The target was steroid delta-isomerase from Burkholderiaceae.

Target sequence: MSIDTTKTMTMDASKSAGMKATLLDYVAAFNAADAERVVALFADDATVEDPVGSPVIAGRERILAFYRHAASLGARLEVVAPPRGSHGNAAALSFAVYARMQGHSVRIDVTDVMTFGADGRITGMRAFWGPDDVHPQ

Starting minibinder sequence: MRVEVVSRNDKSVSFAIFEDDDDEIAGFVKAVYDDEKDTYLLYIFGVNAEGIKPLGVYDLDGEDVDTEDPDFVLEAIKKIKEVLENQ

Folding the sequences together gives this model.
């Protein structure tokens, strides 16, 4: 019994590159303050946990509200390393979030890990950052 | 409310905030010593199911609190002041 490694490797490489492209599309949509464009990348029943350890946000309506809130704060993302794909259904991206609060600038250093469905939509987003990753500027 | 020190260095202390009987994070604070004002500035954030809520920047005296959640902020300042003054 032989395994068709050509088909498996081709699907894995295409899926990995697609996940990386979606991570960069996410950043572009977020930085355009276009919450609907961000949410369009997500599956209908996706989840967001940001930061990891906070209440999980589930479903398109609540995820849209989450990103509209982020847009209202004027938050912007700066990618600090190339996106990382995988041999599976997950990919990661590291970036800095820049935001202002009451005239003060704040940077938060974040790594997102996203899972993807067969259709290429994000099924889950988990943002890794703790209070010690928050840096007033 | 319970506050826990997450990290500290020469000029800053990071805190996580929890409700008394809950292990889910309810907020966090970055306390940064401001040399010009000779005091800590507290960058206070709430966390709930709608996301991260920047609640403002305040000193340890808690004067002029103007935020959507003043009770949370005032209690956080009180708890953090106790920790910072007992170092």
């Amino acid at each position: 019994m032989s395994i068709d490694t050509t088909k498996t490797m081709t699907m894995d490489a295409s899926k990995s590159a697609g996940m990386k492209a979606t991570l960069l599309d996410y950043v572009a949509a977020f930085n355009a303050a276009d919450a609907e464009r961000v949410v369009a990348l997500f599956a209908d029943d996706a989840t967001v946990e940001d930061p990891v350890g906070s209440p999980v946000i589930a479903g398109r309506e609540r995820i849209l509200a989450f990103y509209r809130h982020a847009a209202s704060l004027g938050a912007r993302l700066e990618v600090v390393a190339p996106p990382r794909g995988s041999h599976g259904n997950a990919a990661a991206l590291s970036f800095a979030v820049y935001a202002r609060m009451q005239g003060h600038s704040v940077r938060i250093d974040v790594t997102d890990v996203m899972t993807f469905g067969a259709d290429g939509r994000i099924t889950g987003m988990r943002a890794f950052w703790g209070p010690d990753d928050v840096h007033p500027q | 409310m319970r506050v826990e020190v997450v990290s500290r260095n020469d000029k800053s202390v990071s805190f996580a905030i929890f409700e008394d009987d809950d292990d889910e994070i309810a907020g966090f604070v970055k306390a940064v010593y401001d040399d010009e004002k000779d005091t800590y500035l507290l960058y206070i954030f709430g966390v709930n199911a709608e996301g991260i809520k920047p609640l403002g920047v305040y000193d340890l005296d808690g004067e002029d609190v103007d935020t959507e959640d003043p009770d949370f902020v005032l209690e956080a300042i009180k708890k953090i002041k106790e920790v910072l003054e007992n170092q």

All structures were computed rather than measured, so every effect on binding described here is a prediction.

## Design 1: position 15

The first design put tryptophan in place of the binder's Phe15, a residue of strand 2 that only grazed the target's Pro131. The mutation was expected to hurt binding and was dropped. The complex could no longer be modelled with confidence. Since Phe15 had so little contact to lose, the larger ring may have disturbed the binder's own packing.

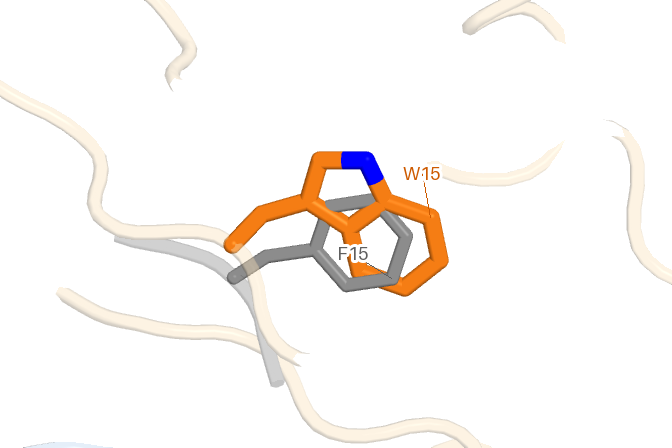
Tryptophan in place of Phe15, with no target residue near enough to draw; close-ups show old side chains in gray, new ones in orange and target residues in blue. Each close-up shows one of several predicted models, with close polar atoms joined by dashes; the text follows the consensus of the predictions, so the two can differ.

## Design 2: positions 44, 49, 50 and 52

Methionine replaced Ile44, valine replaced Ala49, and glycine replaced both Glu50 and Ile52. Ile52, in strand 5, had packed against the target's Pro51 and Trp129, and its backbone had hydrogen-bonded to His69. The backbone of Ala49, in a loop, had bonded to the target's Arg62, while Ile44 and Glu50 made only marginal contact.

Together they were expected to make little difference, and the starting design remained the current lead. Gly52 formed a backbone hydrogen bond with the target's Asp50, Val49 merely brushed Arg62, and the binder's Phe45 reached the target's Ile108. Gains and losses probably cancelled.

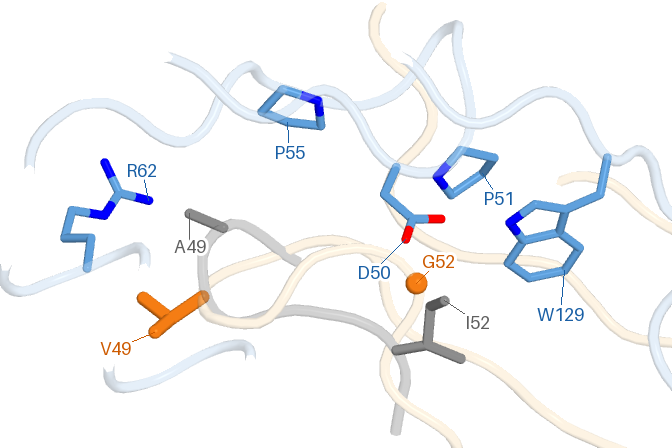
Glycine in place of Ile52 and valine in place of Ala49, with target Asp50, Pro51, Pro55, Arg62 and Trp129.

## Design 3: positions 6, 25, 44 and 50

This design carried glutamate in place of Val6, valine in place of Ile25, leucine in place of Ile44 and glycine in place of Glu50. Val6, in strand 1, had rested on the target's Pro131 and Asp132, and the loop residue Ile25 on Ser54. The other two had lain at the fringe.

The set was expected to hurt and was not kept. No reliable binding pose emerged. Glutamate near the target's Asp132 could have brought charge repulsion, but no mutation was isolated.

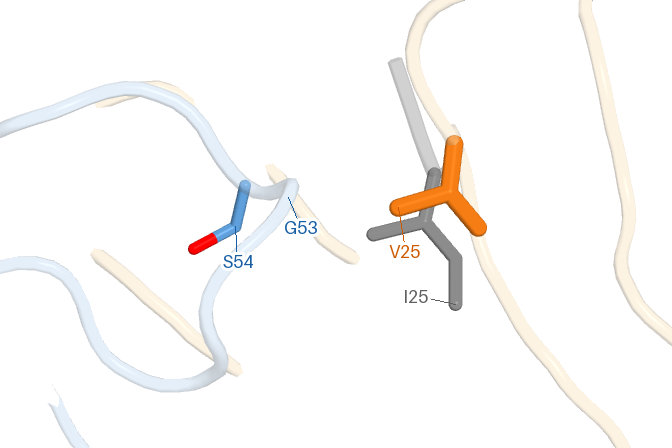
Valine in place of Ile25, with target Gly53 and Ser54.

## Design 4: position 6

Arginine alone took the place of Val6, which had lain against the target's Pro131 and Asp132. Expected binding stayed about the same, so the current lead stood. Arg6 found no lasting partner, despite the nearby acid, while the binder's Tyr58 and Asp66 gained hydrogen bonds to the target's Gln102. Valine's contact therefore seemed dispensable, or at least replaceable by contacts elsewhere.

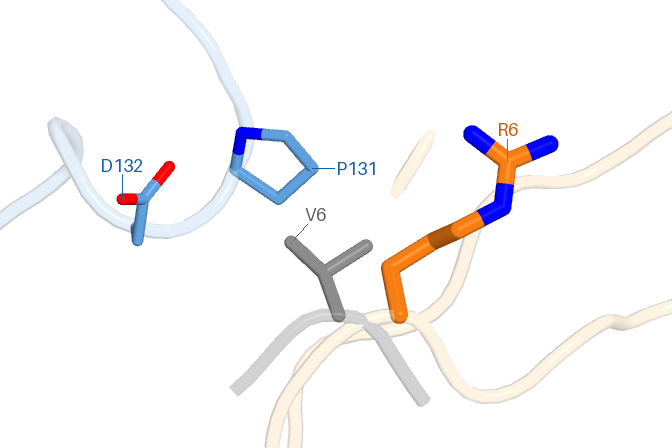
Arginine in place of Val6, with target Pro131 and Asp132.

## Design 5: positions 6 and 25

Isoleucine in place of Val6 added a carbon beside the target's Pro131 and Asp132, and valine in place of Ile25 removed one beside Ser54. Conservative as it was, the pair was expected to hurt, and it was discarded. The binder's placement became uncertain. Val25 had also appeared in design 3, which made the shortened loop residue a suspect, though it was never tested alone.

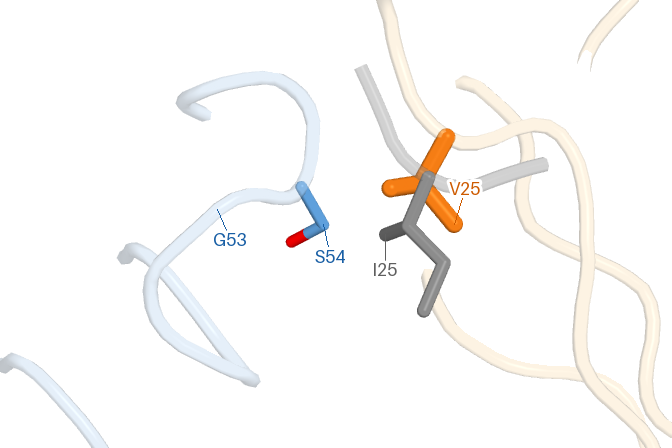
Valine in place of Ile25, near target Gly53 and Ser54.

## Design 6: positions 14 and 56

Alanine replaced Ser14 in strand 2, and valine replaced Gly56 in strand 5. Ser14 had packed on the target's Pro131 and hydrogen-bonded to its backbone, whereas Gly56 had skirted Met101 and Gln102. No real change in binding was expected, and neither mutation was retained. Ala14 lay against Pro131 and Asp132, and Val56 stayed peripheral. Close packing apparently could stand in for the serine's hydrogen bond.

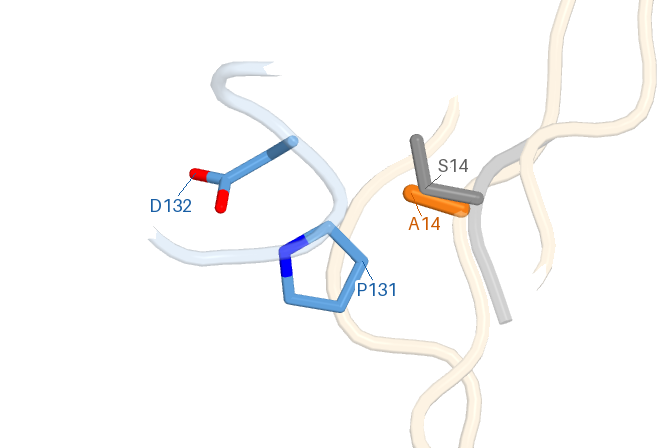
Alanine in place of Ser14, with target Pro131 and Asp132.

## Design 7: position 25

Leucine was tried in place of Ile25, the loop residue resting on the target's Ser54. The swap was expected to be neutral and left the current lead unchanged. Leu25 packed on the target's Pro51 instead and made a backbone hydrogen bond with Gly53. A side chain of equal size but different branching seemed to engage this target loop about as well.

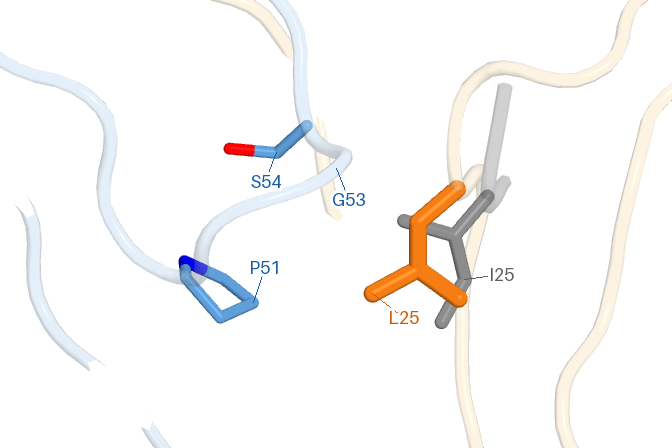
Leucine in place of Ile25, with target Pro51, Gly53 and Ser54.

## Design 8: positions 28 and 49

Methionine went in place of Phe28, and glycine in place of Ala49. From strand 3, Phe28 had covered the target's Trp129, Pro131 and Val134, while Ala49 had bonded through its backbone to Arg62.

This pair was expected to help and became the current lead. Met28 kept Trp129 and Pro131 but traded Val134 for Pro51. Gly49 only brushed the target's Pro55 and Ile57, and the binder's Phe45 gained Ile108. Flexible methionine may have fitted between the target's loops better than a rigid ring, although glycine could have shared the credit.

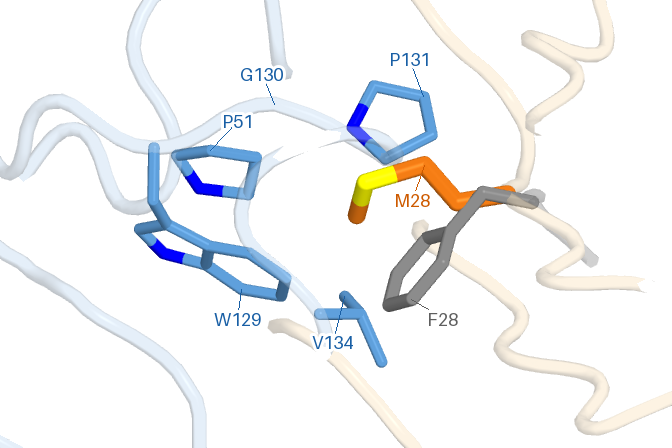
Methionine in place of Phe28, with target Pro51, Trp129, Gly130, Pro131 and Val134.

## Design 9: position 52

Valine replaced Ile52, which in the current lead packed against the target's Trp129. This single mutation was expected to help, and it was carried forward. Val52 still met Trp129, and the binder's Ser14 lost its hydrogen bond to Pro131, so the contacts did not explain the gain. A smaller branched side chain may simply have sat more comfortably against the tryptophan.

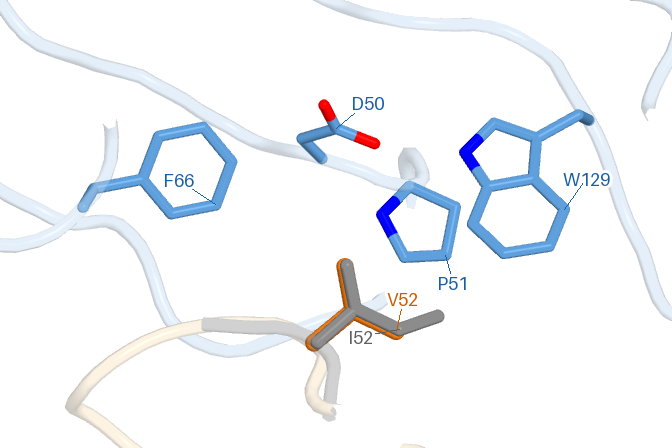
Valine in place of Ile52, with target Asp50, Pro51, Phe66 and Trp129.

## Design 10: positions 14 and 48

Lysine was put in place of Ser14, which lay against the target's Pro131 and Asp132, and valine in place of Asn48, a loop residue just reaching Pro55. The combination was expected to hurt badly and was abandoned. Modelling gave no dependable pose. Serine and alanine had both fitted at position 14, so lysine was plausibly too long, though Val48 could not be excluded.

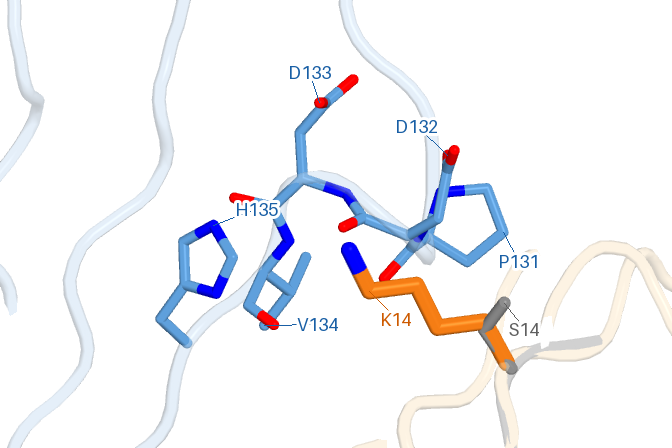
Lysine in place of Ser14, laid onto the earlier design's pose, with target Pro131, Asp132, Asp133, Val134 and His135.

## Design 11: position 30

Alanine replaced Lys30 in strand 3. The lysine had packed along the target's Val134 and Pro136 and hydrogen-bonded to the backbone of Val134. Binding was expected to be hurt severely, and lysine stayed. Ala30 touched the same residues but could not make the bond, and the binder's Glu24 and Ile25 lost contacts with the target's Pro55 and Gly53. Lysine's long chain and terminal amine probably anchored the binder on this target strand.

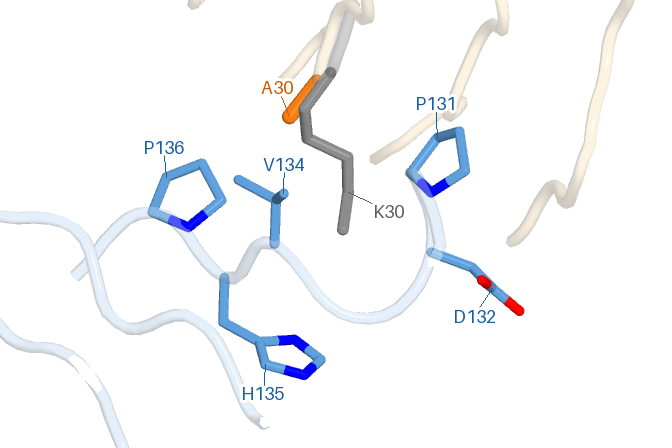
Alanine in place of Lys30, with target Pro131, Asp132, Val134, His135 and Pro136.

## Design 12: positions 14 and 29

Alanine again replaced Ser14, beside the target's Pro131 and Asp132, this time with isoleucine in place of Val29, a strand 3 residue that grazed Pro131. These mutations were expected to help, making this design the current lead. Both positions kept their contacts, and the binder's Val52 gained the target's Asp50. With serine's hydrogen bond already gone, a methyl group may have suited the proline better, but Ile29 might also have contributed.

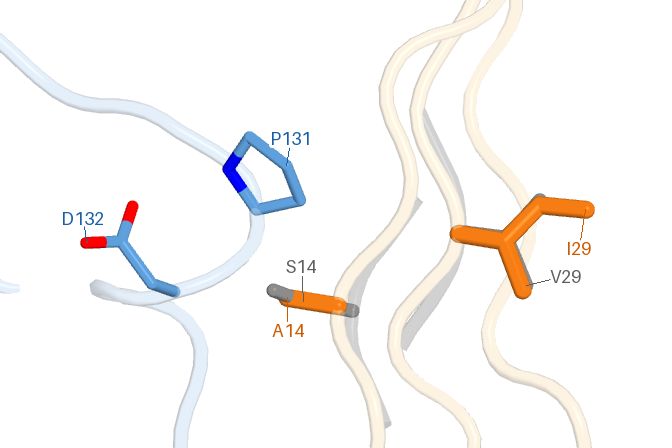
Alanine in place of Ser14 and isoleucine in place of Val29, with target Pro131 and Asp132.

## Design 13: positions 15 and 28

Tyrosine took the place of Phe15, at the edge of the target's Pro131, and phenylalanine returned in place of Met28, which had spanned Pro51, Trp129, Gly130 and Pro131. The pair was expected to hurt a great deal and was set aside. Phe28 regained Val134 but missed Pro51 and Gly130, and Tyr15 held no stable contact. Undoing the methionine may have been costly, yet design 1 had shown that position 15 was sensitive too.

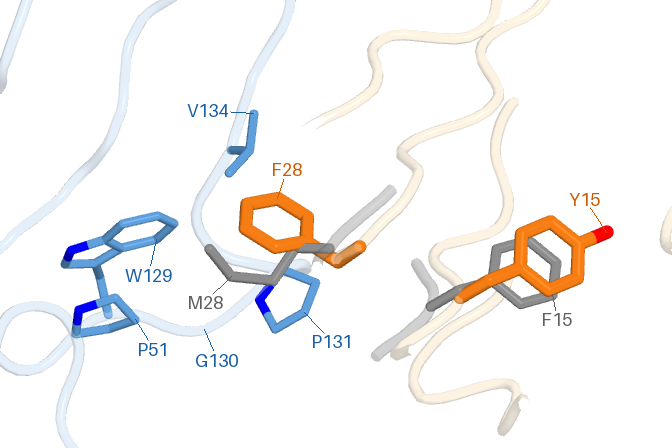
Phenylalanine in place of Met28 and tyrosine in place of Phe15, with target Pro51, Trp129, Gly130, Pro131 and Val134.

## Design 14: positions 24, 30, 50 and 58

Aspartate replaced Glu24, histidine replaced Lys30, isoleucine replaced Glu50 and phenylalanine replaced Tyr58. Glu24, in a loop, had rested on the target's Pro55, and Lys30 had bonded to the backbone of Val134. Tyr58, in strand 5, had hydrogen-bonded to Gln102, while Glu50 had been marginal.

The expected effect was to hurt binding, and the current lead was kept. Asp24 added the target's Ser54, and Phe58 lost the bond to Gln102. His30 bonded to the backbones of Pro131 and Val134, but its packing moved to Pro131 and Asp132. Hydrogen bonding without lysine's reach may have been insufficient, though the other mutations clouded the comparison.

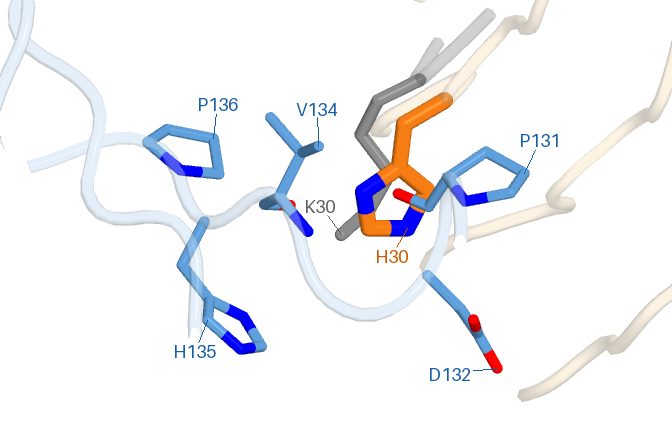
Histidine in place of Lys30, with target Pro131, Asp132, Val134, His135 and Pro136.

## Design 15: positions 24, 29, 43 and 48

Histidine went in place of Glu24, valine in place of Ile29, phenylalanine in place of Tyr43 and aspartate in place of Asn48. Tyr43, in strand 4, had packed against the target's Met101, His104, Val106 and Pro136 and hydrogen-bonded to His104. Glu24 had lain on Pro55, while Ile29 and Asn48 had scarcely met the target.

The set was expected to help, and it became the current lead. Phe43 preserved the ring's packing without the hydrogen bond, His24 covered the target's Ser54 and Pro55, and Lys30 regained Pro136. The largely nonpolar patch apparently did not need the tyrosine hydroxyl, but no single mutation could be credited.

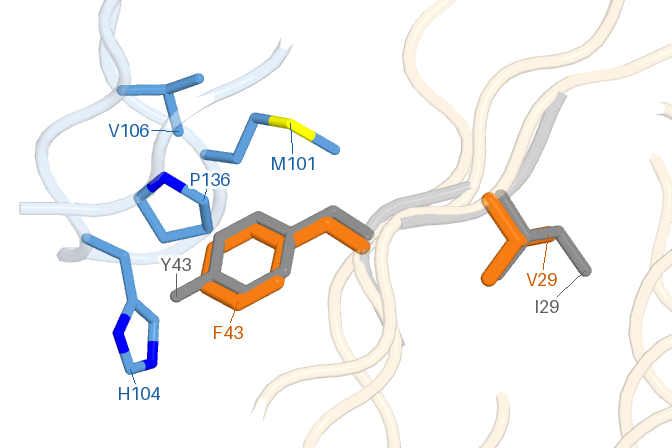
Phenylalanine in place of Tyr43 and valine in place of Ile29, with target Met101, His104, Val106 and Pro136.

## Design 16: positions 30 and 50

Isoleucine replaced Lys30, the partner of the target's Val134 and Pro136, and aspartate replaced Glu50, which skimmed Ile57, Arg62 and Phe66. This design was expected to hurt binding greatly and was not pursued. Ile30 packed on Pro131, Val134 and Pro136 without a hydrogen bond, Asp50 stayed marginal, and Met28 lost the target's Pro51 and Gly130. As with alanine, nonpolar contact seemed a poor substitute for lysine, although Asp50 may have played a part.

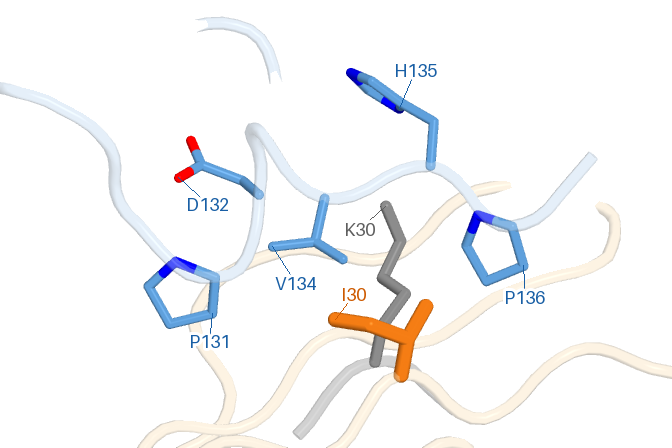
Isoleucine in place of Lys30, with target Pro131, Asp132, Val134, His135 and Pro136.

## Design 17: positions 15 and 47

Asparagine was placed at Phe15, which grazed the target's Pro131, and threonine at Val47, a strand 4 residue packed on Ser54. The two were expected to hurt sharply, and the current lead remained. Asn15 settled against Pro131, but the binder's Val6 and Ala14 left it, and Thr47 made no persistent contact. Losing the aromatic ring may have rearranged the binder's sheet, or the more polar threonine may have loosened its hold on the target loop.

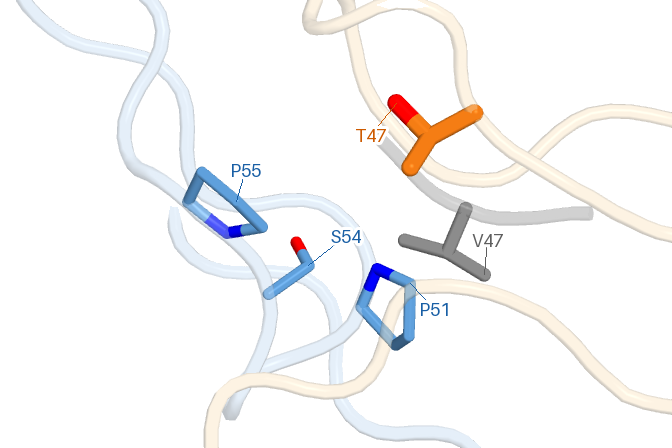
Threonine in place of Val47, with target Pro51, Ser54 and Pro55.

## The final design and the target's preferences

Design 15 was the best overall, with a confidently modelled interface and far better predicted binding than the start. It carried the mutations to Ala14, His24, Met28, Phe43, Asp48, Gly49 and Val52.

Final sequence: MRVEVVSRNDKSVAFAIFEDDDDHIAGMVKAVYDDEKDTYLLFIFGVDGEGVKPLGVYDLDGEDVDTEDPDFVLEAIKKIKEVLENQ

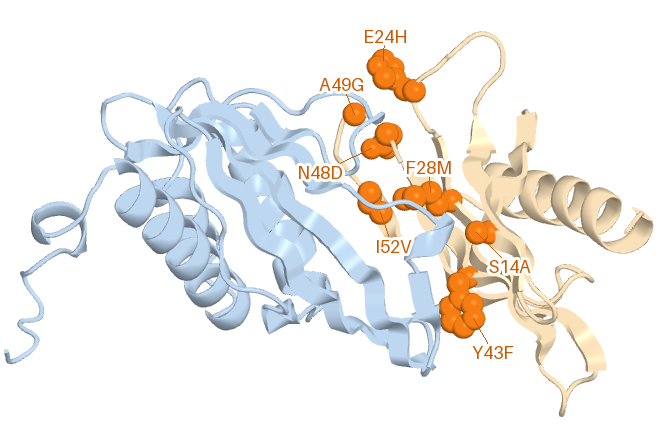
The final complex, with the target in pale blue, the binder in pale orange and side chains that differ from the start as orange spheres.

The predictions favored a mostly nonpolar sheet face held by hydrogen bonds to the target. On the binder, Phe43, Phe45, Pro54 and Val57 surrounded the target's Met101, while Met28 and Val52 met Trp129. The clearest preferences, from single mutations, were for lysine over alanine at position 30, where it bonded to the backbone of the target's Val134, and for valine over isoleucine at position 52.

Evidence from combined mutations favored a small residue at binder position 14, flexible methionine at 28 and an aromatic ring at 43, with no need for a hydroxyl. Against the target's loop around Ser54, isoleucine and leucine served equally at binder position 25, alongside His24 and Val47.

The predictions argued against replacing the binder's Lys30 or its Phe15, even though the latter hardly met the target. More tentatively, they disfavored lysine at position 14, valine at 25 and threonine at 47.